# A minibinder against archaeal CutA, mutation by mutation

The starting design is a helical minibinder of 87 residues, set against the divalent-cation tolerance protein CutA from Archaea.

Target sequence: MMKPAVIISTYPDKKSVTRVANKMVKEKIAACVNVTKISSIYSWQGKIENTDEFLAIFKTSQKNKARLKKEIKNTHPYKVPEIAEINVIDINKPYLAWLGSSTL

Starting binder sequence: GLDESKISDKEAAELLKMTFEHLEEGPPHFLIVLKRVKEMSLSQQKRFIEALEAEMKKRGITSLTFNDLLESLKDIYEEKKAAIAAQ

Folding the sequences together gives this model.
């Protein structure tokens, strides 16, 4: 049975996240990428900063997750990007079937 | 107005220095540069971008991070230019 994998990363602007998302889907490294504008709140030089980012949620398979992480790293605008794997404990079977058919 | 600056020319110069010293240390430096350039006037943005690009060439910088920053800043400039022209 195919097993899903979810990878998240953040991007500085719509153009960069769209470029990467399009590439991963076109090459079937990800079945889908959800993109949303977010506010990132963090401490920087003793101050709390609030900056816009774009969150990308890459949906793929366990088989493809290593390739996806590598490609995200190699295409990322940030030198030290967040690339975090999230375990999927349960997923509805019809969606899983679609995900498997949409990836290499 | 729409083209007022929240950033002095001195602050812009310090931002450029920080970019070359720290941009590749993590996402906050990239994000701070974008935020501060958005706060510049159109003419300041143009000068900042030109200075960034010229210094990248002088130093032979070809990294993806610097190239993506330059592209993002150019997009910020063009968006502001278009918004001012639409007034």
């Amino acid at each position: 049975m195919m097993k899903p994998a979810v990878i998240i990363s953040t991007y500085p602007d719509k153009k960069s996240v769209t470029r990467v998302a399009n590439k991963m889907v076109k090459e079937k490294i990800a079945a889908c990428v959800n993109v949303t504008k977010i506010s990132s709140i963090y401490s920087w030089q003793g101050k709390i900063e609030n900056t816009d980012e774009f969150l990308a949620i890459f949906k793929t398979s366990q088989k493809n997750k290593a390739r996806l992480k590598k490609e995200i790293k190699n295409t990322h605008p940030y030198k030290v990007p967040e690339i975090a794997e999230i375990n999927v404990i349960d997923i509805n079977k019809p969606y899983l079937a679609w995900l498997g058919s949409s990836t290499l | 107005g729409l083209d007022e600056s929240k950033i002095s020319d001195k602050e812009a110069a310090e931002l450029l220095k920080m970019t070359f010293e720290h941009l590749e240390e993590g996402p906050p430096h990239f994000l701070i540069v974008l935020k501060r350039v958005k706060e510049m006037s159109l003419s300041q943005q143009k000068r900042f971008i030109e200075a960034l690009e010229a210094e990248m060439k002088k130093r032979g910088i070809t990294s993806l991070t610097f190239n993506d920053l330059l592209e993002s800043l150019k997009d910020i400039y063009e968006e502001k230019k278009a918004a001012i022209a639409a007034q």

All structures and binding effects here are computational predictions, not experimental measurements.

The binder meets the target mainly through helices 2 and 4. Helix 2 lies across the target's strand residues Y42, W44, E49, T51 and E53 and reaches its loop residues P12, P77 and Y78. Helix 4 runs past target T75, P77 and K79 and makes polar contacts with target D13, K15 and R19. Every mutation is in the binder and is made on the current lead, the best design up to that point.

## 1. I32V+L64R

Binder I32, in helix 2, rests against target W44 and E49. Binder L64, in helix 4, lies on target T75. Following I32V+L64R, the binder is predicted to hold the target more tightly, and this design becomes the current lead.

V32 keeps the same partners, and R64 still meets target T75, although it comes near the like charge of target R19. Binder H29 gains a hydrogen bond to target W44, and binder K35 reaches target T51. Arginine may suit this polar surface better than leucine, but neither mutation can be credited separately.

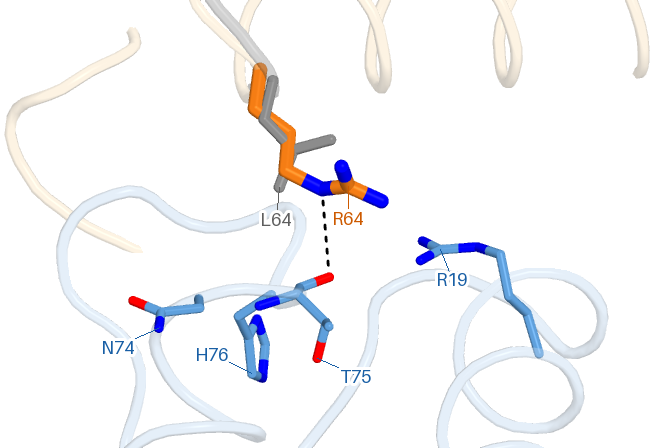
L64R beside target R19, N74, T75 and H76, with the old side chain in gray, the new one in orange and target residues in blue. Only one of the repeated predictions is pictured each time, with dashes for its possible hydrogen bonds; the text counts only contacts that most of the models share.

## 2. L31F+D68S

Binder L31, in helix 2, nestles among target P12, Y42, T51, E53 and Y78. Binder D68, in helix 4, forms a salt bridge with target R19 and touches target P77. Predicted binding after L31F+D68S is weaker, so the current lead stays.

F31 loses target P12, while binder P28, H29 and V32 give up interactions with the target's strands. S68 stays on target P77, and binder E71 takes over the bridge to target R19. Since that bridge is replaced, the likelier cost is a phenyl ring too bulky to let helix 2 settle.

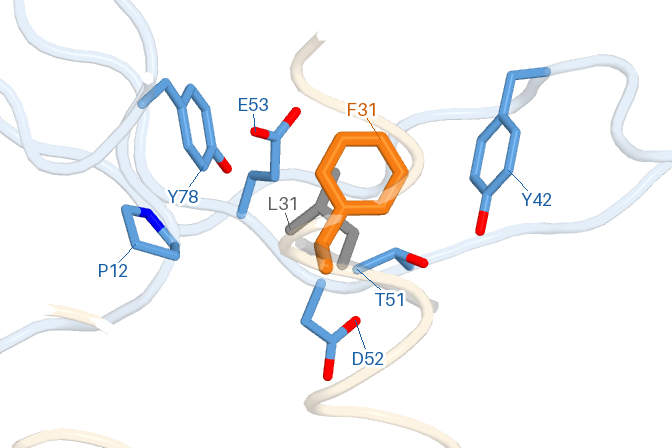
L31F among target P12, Y42, T51, E53 and Y78.

## 3. M18V+G26V

Binder M18, in helix 1, leans on target W44, and binder G26, in the loop before helix 2, only grazes target V80. Judged against the current lead, M18V+G26V confers greatly diminished binding in the prediction and is set aside.

The binder can no longer be placed reliably, so there are no new contacts to read. Valine may be too short to replace methionine against the tryptophan, or it may disfavor a turn that glycine allows.

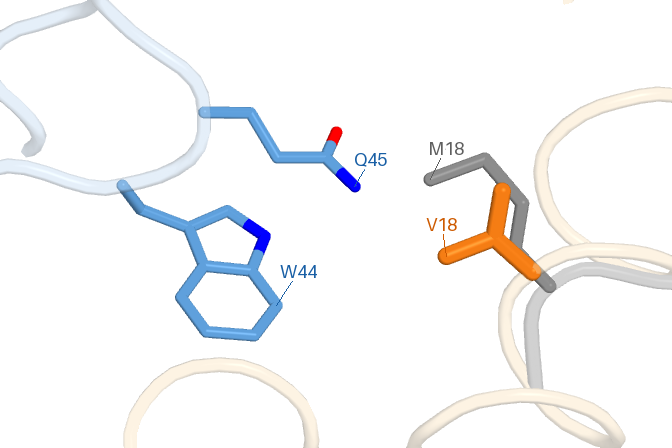
M18V near target W44 and Q45.

## 4. P28D

Binder P28, near the start of helix 2, presses against target Y42 and W44. The modelled interaction of the P28D variant loses much strength against the current lead, and proline is retained.

No dependable bound structure emerges, but the loss belongs to this one mutation. Proline offers a rigid, nonpolar ring to aromatic faces. Aspartate would put a charge there, probably shedding water with little in return.

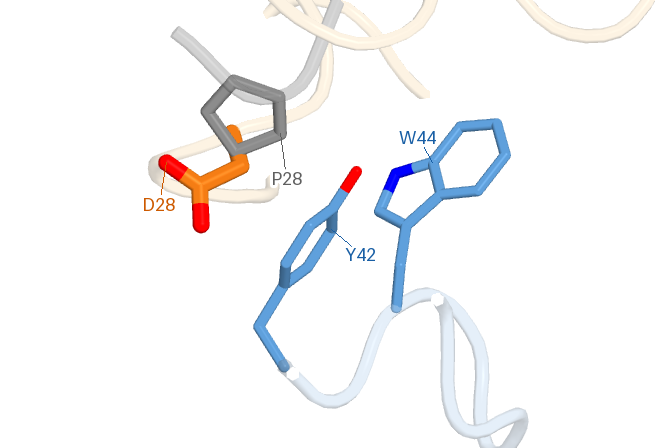
P28D beside target Y42 and W44.

## 5. P27I+R64N

Binder P27, in helix 2, contacts target Y78, while binder R64 lies on target T75 near R19. Computed against the current lead, P27I+R64N is negative for binding and is not kept.

I27 still meets target Y78, but N64 merely brushes target N74. Binder L31 loses target Y78, binder V32 loses target E49, and binder H29 loses its hydrogen bond. Both a shorter reach at position 64 and a shift of helix 2 may contribute.

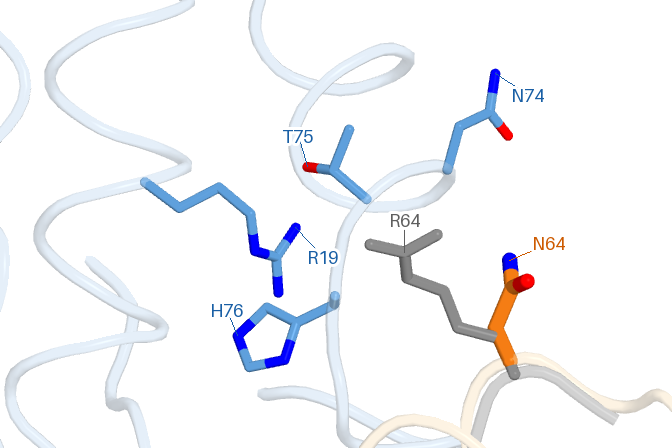
R64N near target R19, N74, T75 and H76.

## 6. P28Y+E71Q

Binder P28 sits on target Y42 and W44, and binder E71, in helix 4, pairs with target K15. Following P28Y+E71Q, the binder is expected to bind less tightly, leaving the current lead in place.

The bound arrangement is uncertain. Tyrosine and aspartate differ greatly, yet both lack proline's compact shape and backbone constraint, which may be what position 28 needs. Removing the charge of binder E71 could also cost something.

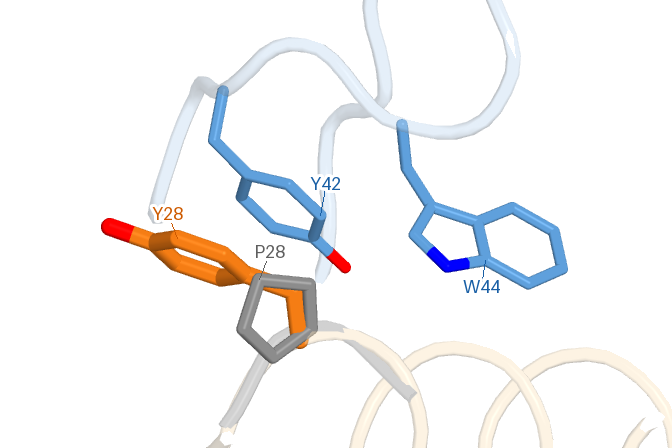
P28Y beside target Y42 and W44.

## 7. H22N+L31A

Binder H22, in helix 1, lightly touches target Q45, while binder L31 fills the space among target P12, Y42, T51, E53 and Y78. Modelled binding after H22N+L31A is weaker, and neither mutation is carried forward.

N22 remains just as peripheral. A31 reaches only target T51, although binder L34 now meets target P12. Packing lost with the leucine is the more plausible cause, though the paired mutations leave this unproven.

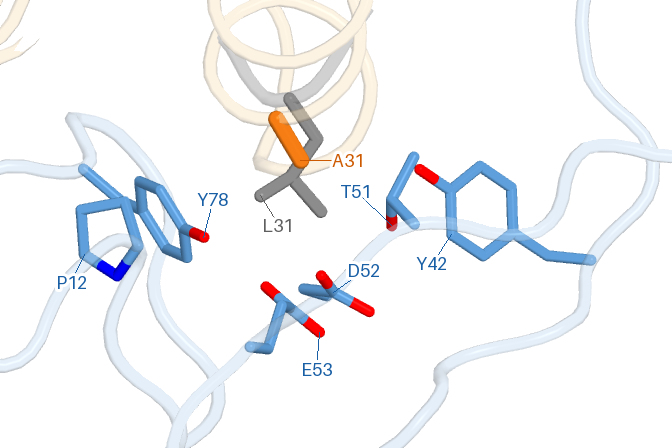
L31A among target P12, Y42, T51, E53 and Y78.

## 8. H22F+L31K

The same binder positions change: H22 at the edge of target Q45, and L31 amid target P12, Y42, T51, E53 and Y78. Judged against the current lead, H22F+L31K is predicted to diminish binding sharply and is dropped.

The model finds no trustworthy placement. Although target E53 is nearby, lysine would probably bury its charge in largely nonpolar surroundings. An effect of binder F22 cannot be excluded.

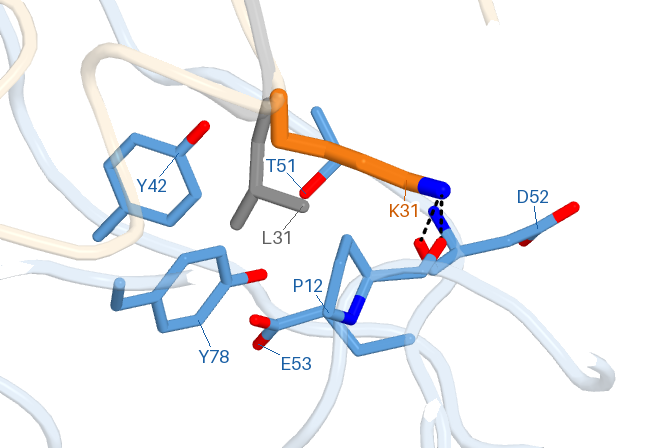
L31K among target P12, Y42, T51, E53 and Y78.

## 9. E24L+F30H

Binder E24, in a loop, lies against target K79. Binder F30, in helix 2, fits against target P12, P77 and Y78. The computed interaction of the E24L+F30H variant loses strength, so the current lead stands.

Its contacts cannot be assigned with confidence. Histidine is smaller and more polar than phenylalanine and may match the proline and tyrosine rings poorly. Losing an acid near target K79 is another possible cause.

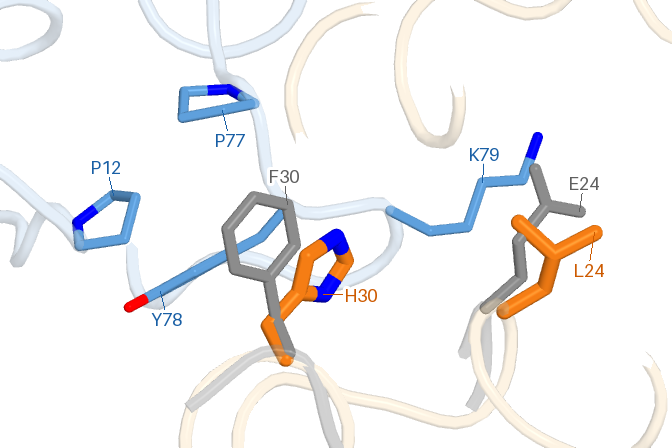
F30H and E24L with target P12, P77, Y78 and K79.

## 10. V32I+D68S

Binder V32 contacts target W44 and E49, and binder D68 bridges to target R19 while touching target P77. Computed against the current lead, V32I+D68S is positive for binding, and this design takes over as the current lead.

I32, the starting residue restored, has the same partners as valine, and its extra carbon may cover the tryptophan better. As in design 2, S68 stays on target P77, binder E71 picks up target R19, and binder P27 reaches target V80. Binder H29 loses its hydrogen bond. The gain cannot be apportioned, but the presence of D68S here strengthens the suspicion that L31F caused the loss in design 2.

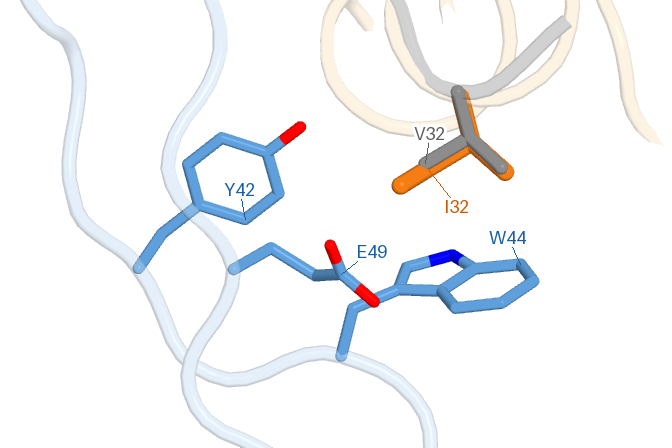
V32I beside target Y42, W44 and E49.

## 11. E24L

Binder E24, alongside target K79, now changes alone. Following E24L, the binder is predicted to bind about as tightly as the current lead, which is retained.

L24 also rests on target K79, suggesting that this contact needs no negative charge. Although the background differs slightly, the result points to F30H as the main liability in design 9.

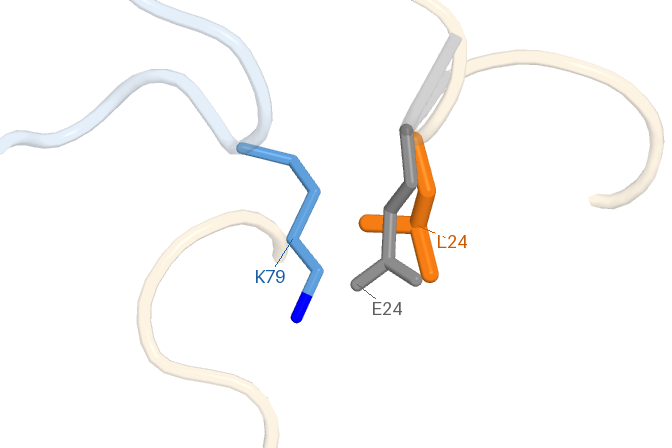
E24L beside target K79.

## 12. S72K

Binder S72, in helix 4, forms a hydrogen bond with target D13. Predicted binding after S72K is weaker, and serine stays.

K72 touches target D13 but makes neither a hydrogen bond nor a salt bridge with it, and binder D75 now lies close to that same acid. Lysine is probably too long for a gap that a hydroxyl spans neatly: opposite charges pair well only when the geometry permits.

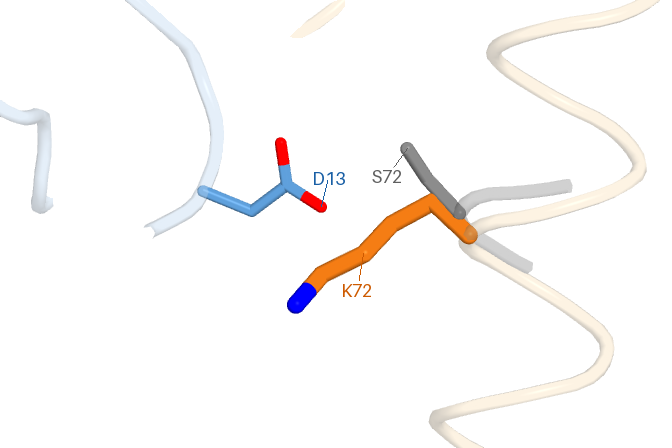
S72K beside target D13.

## 13. R64S+T65Q

In the current lead, binder R64 donates hydrogen bonds to the backbone of target K73, N74 and H76 and lies along target N74 and T75. Its helix 4 neighbor T65 bonds to the backbone of target P77 and K79. Judged against that design, R64S+T65Q confers far poorer predicted binding and is discarded.

No reliable complex is obtained. Backbone partners have little freedom to adjust, so serine may fall short while glutamine overshoots. Their separate costs are unknown.

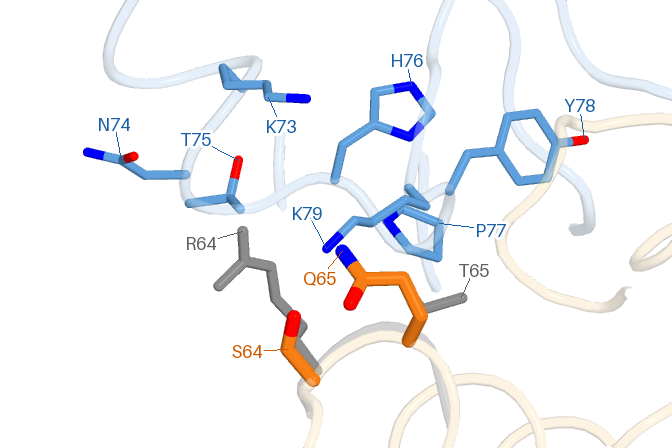
T65Q and R64S along target residues K73 to K79.

## 14. D75L

Binder D75, further along helix 4, forms a salt bridge with target K15. The modelled interaction of the D75L variant loses strength against the current lead, so aspartate remains.

L75 touches target K15 but cannot pair with its charge. Binder T65 also loses its bond to the backbone of target P77, and binder L31 loses target Y78. The salt bridge may therefore help position the binder as a whole.

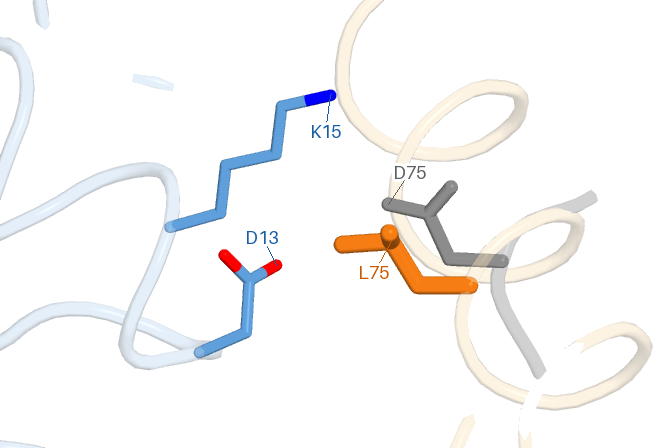
D75L near target D13 and K15.

## 15. H29P

Binder H29, in the first turn of helix 2, rests on target W44 without a hydrogen bond in the current lead. The computed outcome of H29P is positive for binding, and the variant becomes the current lead.

P29 stays on target W44. Binder H22 now meets that tryptophan too and forms a hydrogen bond with target Q45, while binder L34 reaches target P12. Binder P27 leaves target V80, and binder K35 gives up its bridge to target E49. Proline is well tolerated in a helix's first turn, where it may stiffen this segment and let helix 1 approach the target.

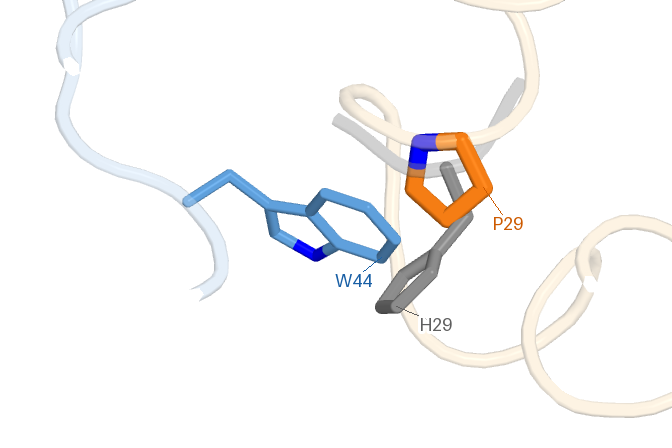
H29P beside target W44.

## 16. E24R+R64V

Binder E24 contacts target K79, and binder R64 bonds to the backbone of target K73, N74 and H76. Expected binding after E24R+R64V is weaker, and the current lead is unchanged.

R24 still touches target K79, but V64 only skims target H76, and binder T65 no longer rests against target K79. Valine's side chain cannot make arginine's hydrogen bonds, which seems the likelier cause, although a positive charge at binder position 24 may also be unwelcome beside a lysine.

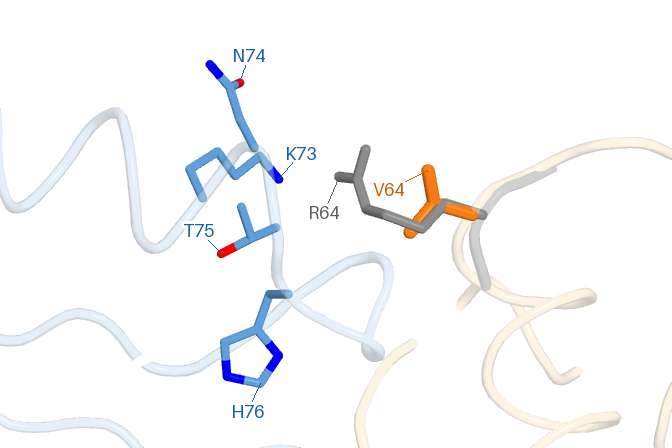
R64V near target K73, N74, T75 and H76.

## The resulting design and what CutA favors

Design 15 is the best overall, with predicted binding far better than that of the start and a confidently modelled interface. It differs from the start by H29P+L64R+D68S.

Final binder sequence: GLDESKISDKEAAELLKMTFEHLEEGPPPFLIVLKRVKEMSLSQQKRFIEALEAEMKKRGITSRTFNSLLESLKDIYEEKKAAIAAQ

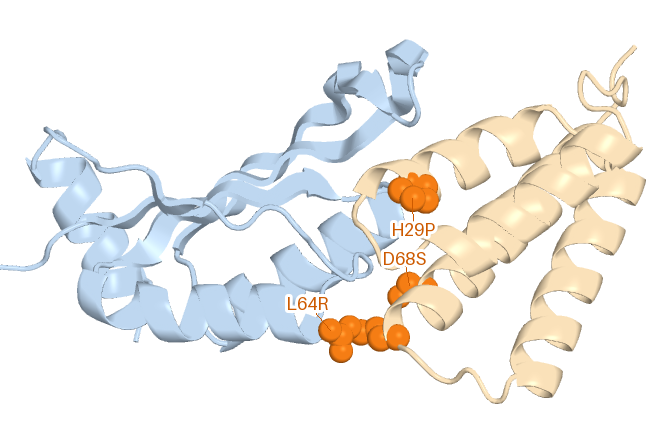
The whole final complex, with the target in pale blue, the binder in pale orange and side chains that differ from the start as orange spheres.

On helix 2, the predictions favor nonpolar side chains of closely matched size. Binder prolines 28 and 29, with I32 and with M18 from helix 1, gather around target W44. Binder F30 covers target P12, P77 and Y78, and binder L31 fits among target P12, T51, E53 and Y78. Designs with a larger, smaller or charged residue at position 31 all fare worse, though each carries a second mutation.

On helix 4, they favor polar groups with suitable reach: arginine at 64 and threonine at 65 for the target backbone between K73 and K79, serine at 72 for target D13, and acids at 71 and 75 facing target K15 and R19. Serine suffices at binder position 68, where E71 takes over the salt bridge, and position 24 accepts glutamate or leucine.

The predictions argue against placing charge or polarity on the target's aromatic patches, shortening binder R64, replacing binder S72 with a long lysine, or removing the charge of binder D75. They also favor keeping binder M18 and G26, whose joint replacement is very costly.